# Designing a minibinder for a NadR/Ttd14 AAA domain

Our target is a NadR/Ttd14 AAA domain-containing protein from Nitrobacteraceae.

Target sequence: MKVINLWAGPGAGKSTTAAGLFFKMKCAGYKVELVTEYAKDLTYERQWALRRCQMHVSREQARRQARLIGQVDFCITDSPLLLGLHYARPRDLPSVQRFVERQWGLYENVNFYLNRVKPYQSYGRSGNEDGARTIDRSLRILLDERGMSYCRLDGDEHAPERILHFLKLTGHLD

Starting binder: SKDFEAMTIDQLKAEAQEIKKEFDDNGGELPDESYDNLQEILSLLVMKGVSPKDPIIEMLLEIIDAQ

Predicted complex (target, then binder):
Amino acid sequence: MKVINLWAGPGAGKSTTAAGLFFKMKCAGYKVELVTEYAKDLTYERQWALRRCQMHVSREQARRQARLIGQVDFCITDSPLLLGLHYARPRDLPSVQRFVERQWGLYENVNFYLNRVKPYQSYGRSGNEDGARTIDRSLRILLDERGMSYCRLDGDEHAPERILHFLKLTGHLD
Amino acid sequence: SKDFEAMTIDQLKAEAQEIKKEFDDNGGELPDESYDNLQEILSLLVMKGVSPKDPIIEMLLEIIDAQ
Repeated sequence: MKVINLWAGPGAGKSTTAAGLFFKMKCAGYKVELVTEYAKDLTYERQWALRRCQMHVSREQARRQARLIGQVDFCITDSPLLLGLHYARPRDLPSVQRFVERQWGLYENVNFYLNRVKPYQSYGRSGNEDGARTIDRSLRILLDERGMSYCRLDGDEHAPERILHFLKLTGHLD
Repeated sequence: SKDFEAMTIDQLKAEAQEIKKEFDDNGGELPDESYDNLQEILSLLVMKGVSPKDPIIEMLLEIIDAQ
């Protein structure tokens, strides 16, 4: 199974791009499923203590992805398994790393990084935009330090179409 | 070494209580293996539909926060 991973900081359009790509691939007849961010479910359910357990978050994220093996050709996610390395506490990092690297190795991963092109819509809070841009830099450092191949594109309304075109050009849709 | 995925909810709760006893006996610290087992037990209980408000889940989360 091929996994299309969308990497972006908060508010850079990764969830919207994931949904748009899923729509386009379904309409084109591909066997594809969308795996969304489990940590958002915990946030909306107000399960803050459980959300802080990165090993649990990573285990459930991995389970939702692994259940698709042998059933579809593609998985689209806005929560790449290796993203857990950014969020893990120092105490948890060795175990989280062993787990997510093992799970990552189950798939052919295709990585896209979405450039922030819309101003952060924090009404009167410039510090929130600075916080979001700090996360953007940390994710790029994570990708680069791991020697990961990824395609950079703007996180705008055309991103789903550009991703689909890139997948065609690189032979991933054959 | 233990196959927690094959355990029932009651068996997993019993395992969680044994780790709680180890936590208490060690003055609030767990060896790395017991900490890893506790985190796996937590995930399995939640996946099997045990409420996050269940006393066993709250207990496990308190131990994790103490590590």

Every structure and outcome here is a computed prediction, and none has been tested by experiment.

## Along the binder's second helix

We begin with V46→Y, and predicted binding is greatly reduced. The valine rests against target L50 and H56. Tyrosine keeps both and adds a hydrogen bond to target E45, but binder M47, L61 and I64 lose contact with target R63, L50 and C53, respectively. The larger ring probably disturbs the surrounding fit. The starting design remains our reference, the best so far, on which each step builds.

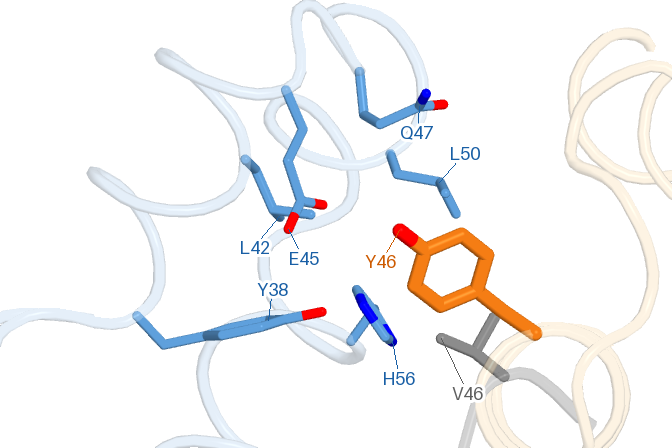
V46→Y near target E45, L50 and H56, with the old side chain gray, the new one orange and target residues blue. These views use one predicted model apiece and draw its polar contacts as dashes; the text follows the consensus of the predictions, so the two can differ.

Next comes E40→F, which leaves predicted binding essentially unchanged. Either side chain lies against target R59, suggesting that this contact does not require a negative charge. Binder M47 loses touch with target R63, and we keep E40.

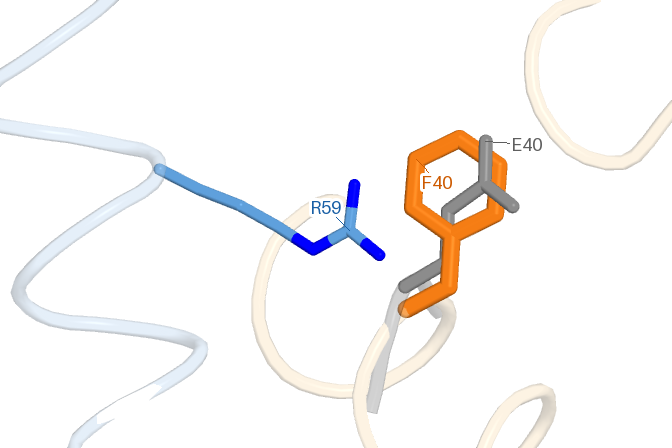
E40→F beside target R59.

With D32→Y, predicted binding is sharply reduced. The aspartate forms a salt bridge with target R91, whereas tyrosine leans on R91 and P94. New hydrogen bonds appear nearby, but binder I64 leaves target C53. The lost charge pair is a likely cost.

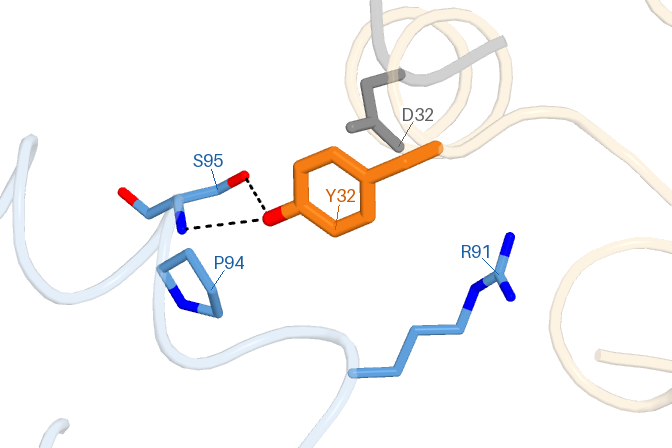
D32→Y with target R91, P94 and S95.

Now take Q39→R: predicted binding is greatly reduced. Glutamine sits against target M55, while the arginine variant cannot be placed reliably on the target. A longer, charged side chain may suit that methionine poorly, though we have no new contacts to check.

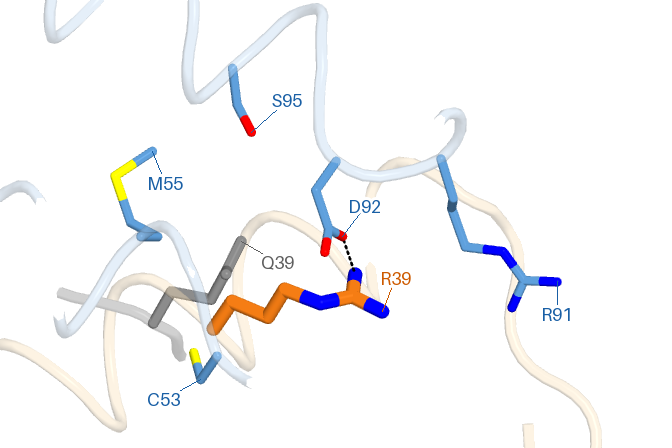
Q39→R among target C53, M55, R91 and D92.

The combination D36→E/M47→V/Q67→M reduces predicted binding. D36 only grazes target S95 and R98, while the longer glutamate reaches S95 and forms a salt bridge with R98. V47 still meets target R63, M67 settles against target R91, and binder E40 pairs with target R59. Against these gains, binder I64 loses target C53. The contacts do not readily explain the result.

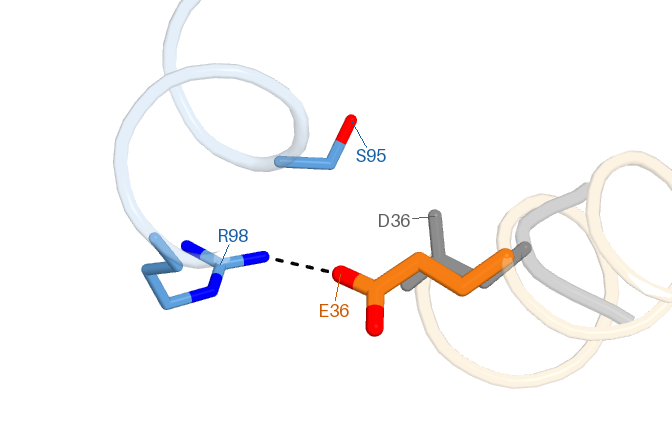
D36→E beside target S95 and R98.

For Y35→D/D36→L/P52→N, predicted binding is much reduced, and no dependable arrangement emerges. In the reference, Y35 hydrogen-bonds to target R89 and D92 and lies against R91, while P52, in a loop, touches target Q47. Losing the tyrosine's reach and ring is a plausible cause, but we cannot separate the substitutions.

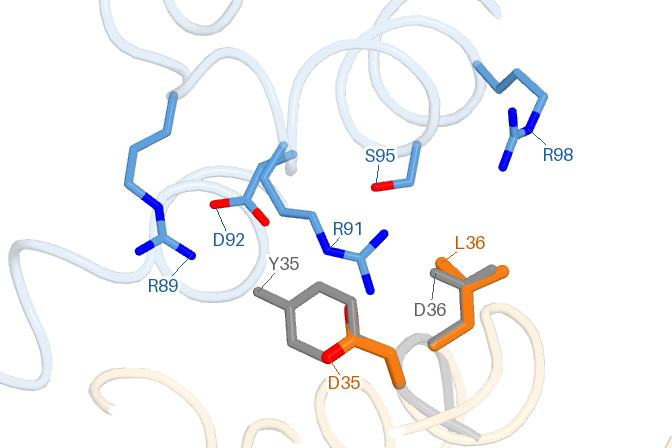
Y35→D/D36→L laid onto the reference's pose, near target R89, R91, D92 and R98.

## The second and third helices and their connecting loop

Our next step is S43→W/I56→T/L61→I/D65→E, and predicted binding is improved. Serine's hydrogen bond to target H56 gives way to a tryptophan that spreads across target R59, E60 and R63 and hydrogen-bonds to E60. Those long charged side chains offer carbon stems on which a broad ring can lie.

On the third helix, I61 keeps target A49 and L50 and adds C53, while E65 preserves the salt bridge with target R52. Binder position 56 has no lasting contact before or after, and binder M47 shifts from target R63 to E60. W43 is a tempting explanation, but it is not tested alone. All four substitutions enter the new reference.

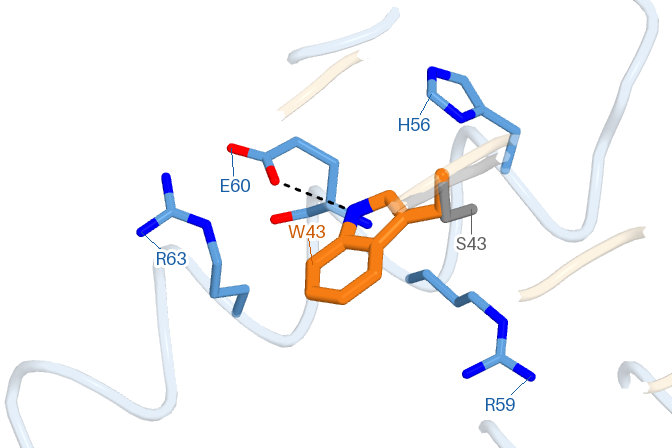
S43→W with target H56, R59, E60 and R63.

After V50→A/I57→V/E62→K, predicted binding is about the same. None of these binder positions, in the loop and third helix, touches the target consistently in either version. The reference stays as it is.

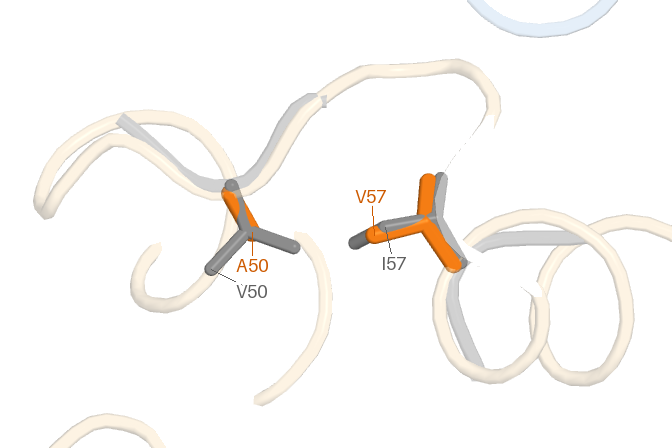
V50→A/I57→V, with no target residue close enough to draw.

With K53→E/I57→V/E62→K, predicted binding is improved, and we carry all three forward. E53 just brushes target Q47, where lysine had no regular contact, and V57 and K62 remain clear of the target. Comparison with the previous step points toward K53→E, although that step also altered binder V50. Direct contacts explain little here; a longer-range charge effect is possible.

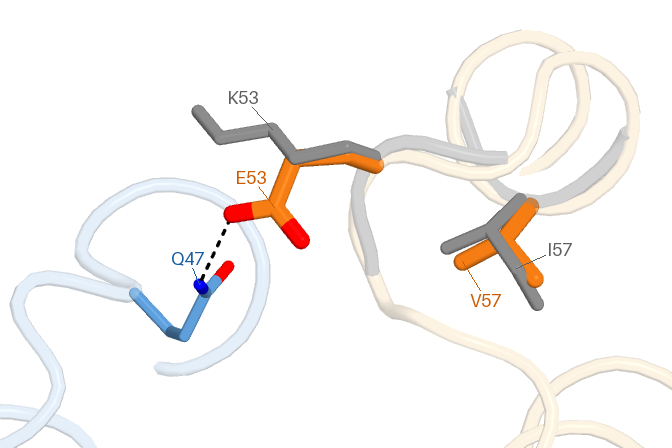
K53→E/I57→V near target Q47.

The single substitution M47→A improves predicted binding and joins the reference. Methionine touches target E60, whereas alanine makes no lasting contact, and binder V46 also loses target L50. So the gain comes without any added contact. Perhaps trimming a flexible side chain one helical turn from W43 relieves crowding.

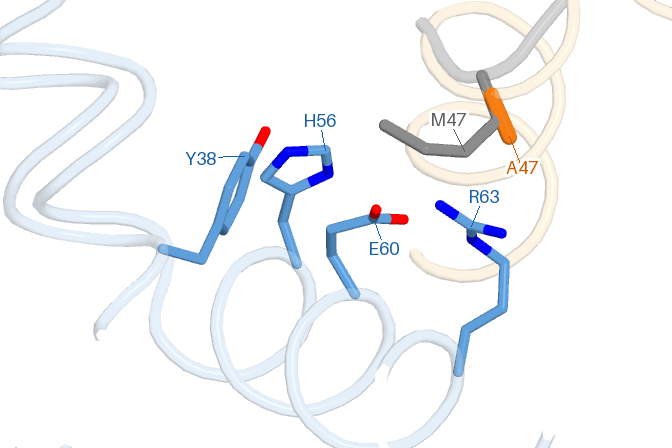
M47→A with target Y38, H56, E60 and R63.

Now W43→S/A47→M/I61→L/E65→D restores four starting residues, and predicted binding is reduced. S43 regains its hydrogen bond to target H56 and touches R59, but gives up E60 and R63. M47 meets target R63, L61 loses target C53, and D65 still pairs with target R52. This supports the reference's four residues as a group, and we keep them.

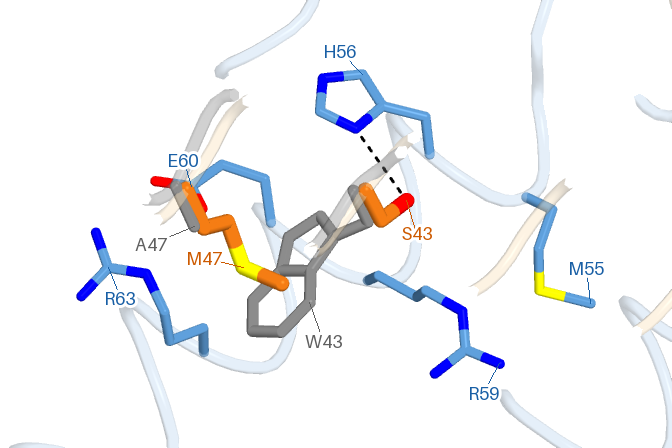
W43→S/A47→M near target H56, R59, E60 and R63.

## Around target L50, C53 and M55

Under D32→E/Q39→W/E40→W, predicted binding is greatly reduced, with no trustworthy placement of the binder. The original residues meet target R91, M55 and R59, respectively. Since position 32 keeps its charge and position 40 has tolerated a ring, suspicion falls on bulk at 39, though this step does not isolate it.

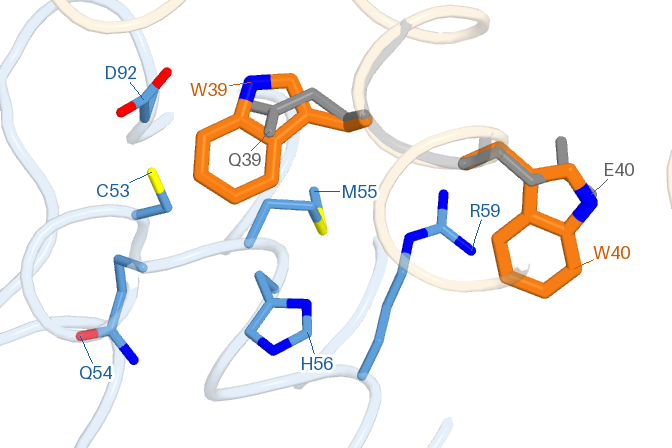
Q39→W/E40→W laid onto the reference's pose, near target M55, H56 and R59.

We turn to D36→E/V46→A/P52→L/I64→T, and predicted binding is strongly reduced. In the current reference, D36 forms a salt bridge with target R98, V46 touches target H56, and P52 rests on target Q47 and L50. I64 meets target C53 and makes a backbone hydrogen bond with R89. The variant's position is uncertain; smaller side chains at 46 and 64 and a loop without its rigid proline could all contribute.

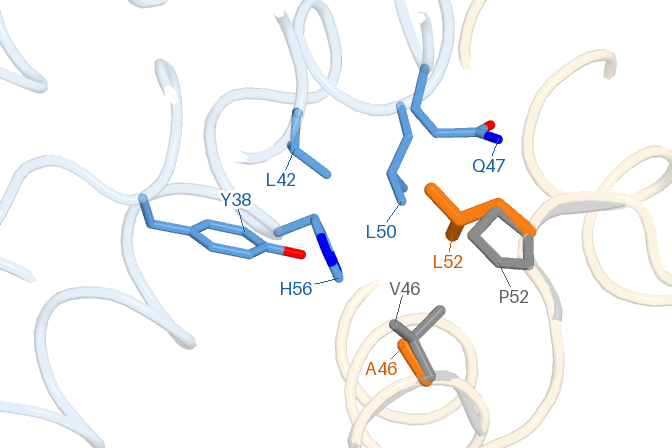
V46→A/P52→L laid onto the reference's pose, near target Q47, L50 and H56.

Q39→N/W43→F/I61→L leaves predicted binding reduced. N39 still touches target M55. F43 covers target R59, E60 and R63, but lacks the ring NH with which tryptophan can hydrogen-bond to E60. L61 again loses target C53. Either loss may matter, despite a new backbone hydrogen bond between binder L30 and target R91.

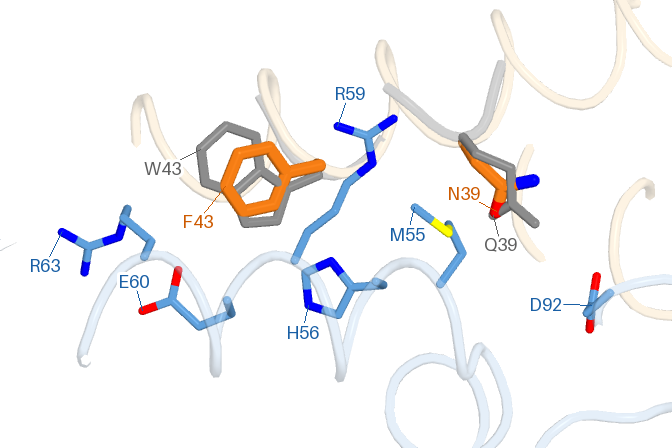
Q39→N/W43→F with target M55, R59, E60 and R63.

## The target's arginines

With E65→R, predicted binding is severely reduced, and the binder has no reliable placement. Both glutamate and aspartate here form a salt bridge with target R52. Arginine would set like charges face to face, so repulsion is a natural inference.

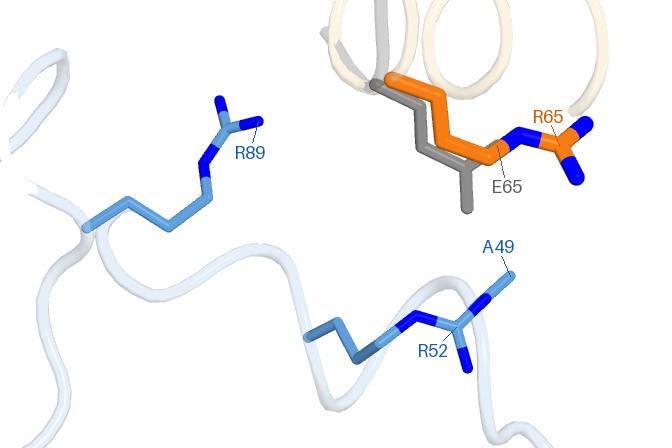
E65→R laid onto the reference's pose, near target A49, R52 and R89.

Consider Y35→R/E40→K/L42→I/E53→R: predicted binding is greatly reduced, and the binder sits differently. R35 loses tyrosine's contacts with target R89, R91 and D92, K40 leaves target R59, and R53 no longer brushes target Q47. I42 meets target T170, where leucine met L50. Added positive charge probably suits this arginine-rich surface poorly, though the lost tyrosine may matter as well.

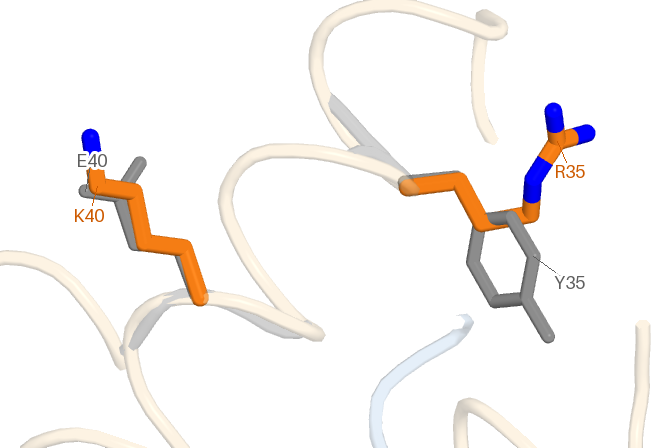
Y35→R/E40→K with the old binder laid onto the new pose and no target residue close enough to draw.

## What this target wants

The best design is the reference established by M47→A. It carries S43→W/M47→A/K53→E/I56→T/I57→V/L61→I/E62→K/D65→E, and its predicted binding is greatly improved over the start.

Final binder: SKDFEAMTIDQLKAEAQEIKKEFDDNGGELPDESYDNLQEILWLLVAKGVSPEDPTVEMLIKIIEAQ

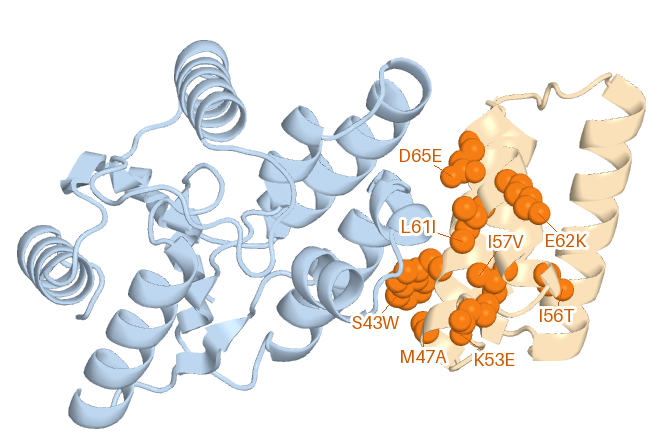
The final complex, with the target pale blue, the binder pale orange and side chains that differ from the start as orange spheres.

The predictions favor acidic side chains facing the target's arginines: binder D32 with R91, D36 with R98 and E65 with R52. They also favor rings that can both pack and hydrogen-bond, with Y35 at target R89, R91 and D92, and W43 across target R59, E60 and R63. Beside W43, alanine is preferred to methionine at 47.

Elsewhere they favor a close fit from moderately sized residues. Binder L42, P52, I61 and I64 cover the patch around target A49, L50 and C53, while V46 meets target H56 and Q39 meets target M55. Position 40 accepts glutamate or phenylalanine. Many of these preferences rest on grouped substitutions and are therefore tentative.

The clearest things to avoid come from single substitutions: a bulky ring at 46, a ring replacing the acid at 32, and arginine at 39 or 65 each greatly reduce predicted binding.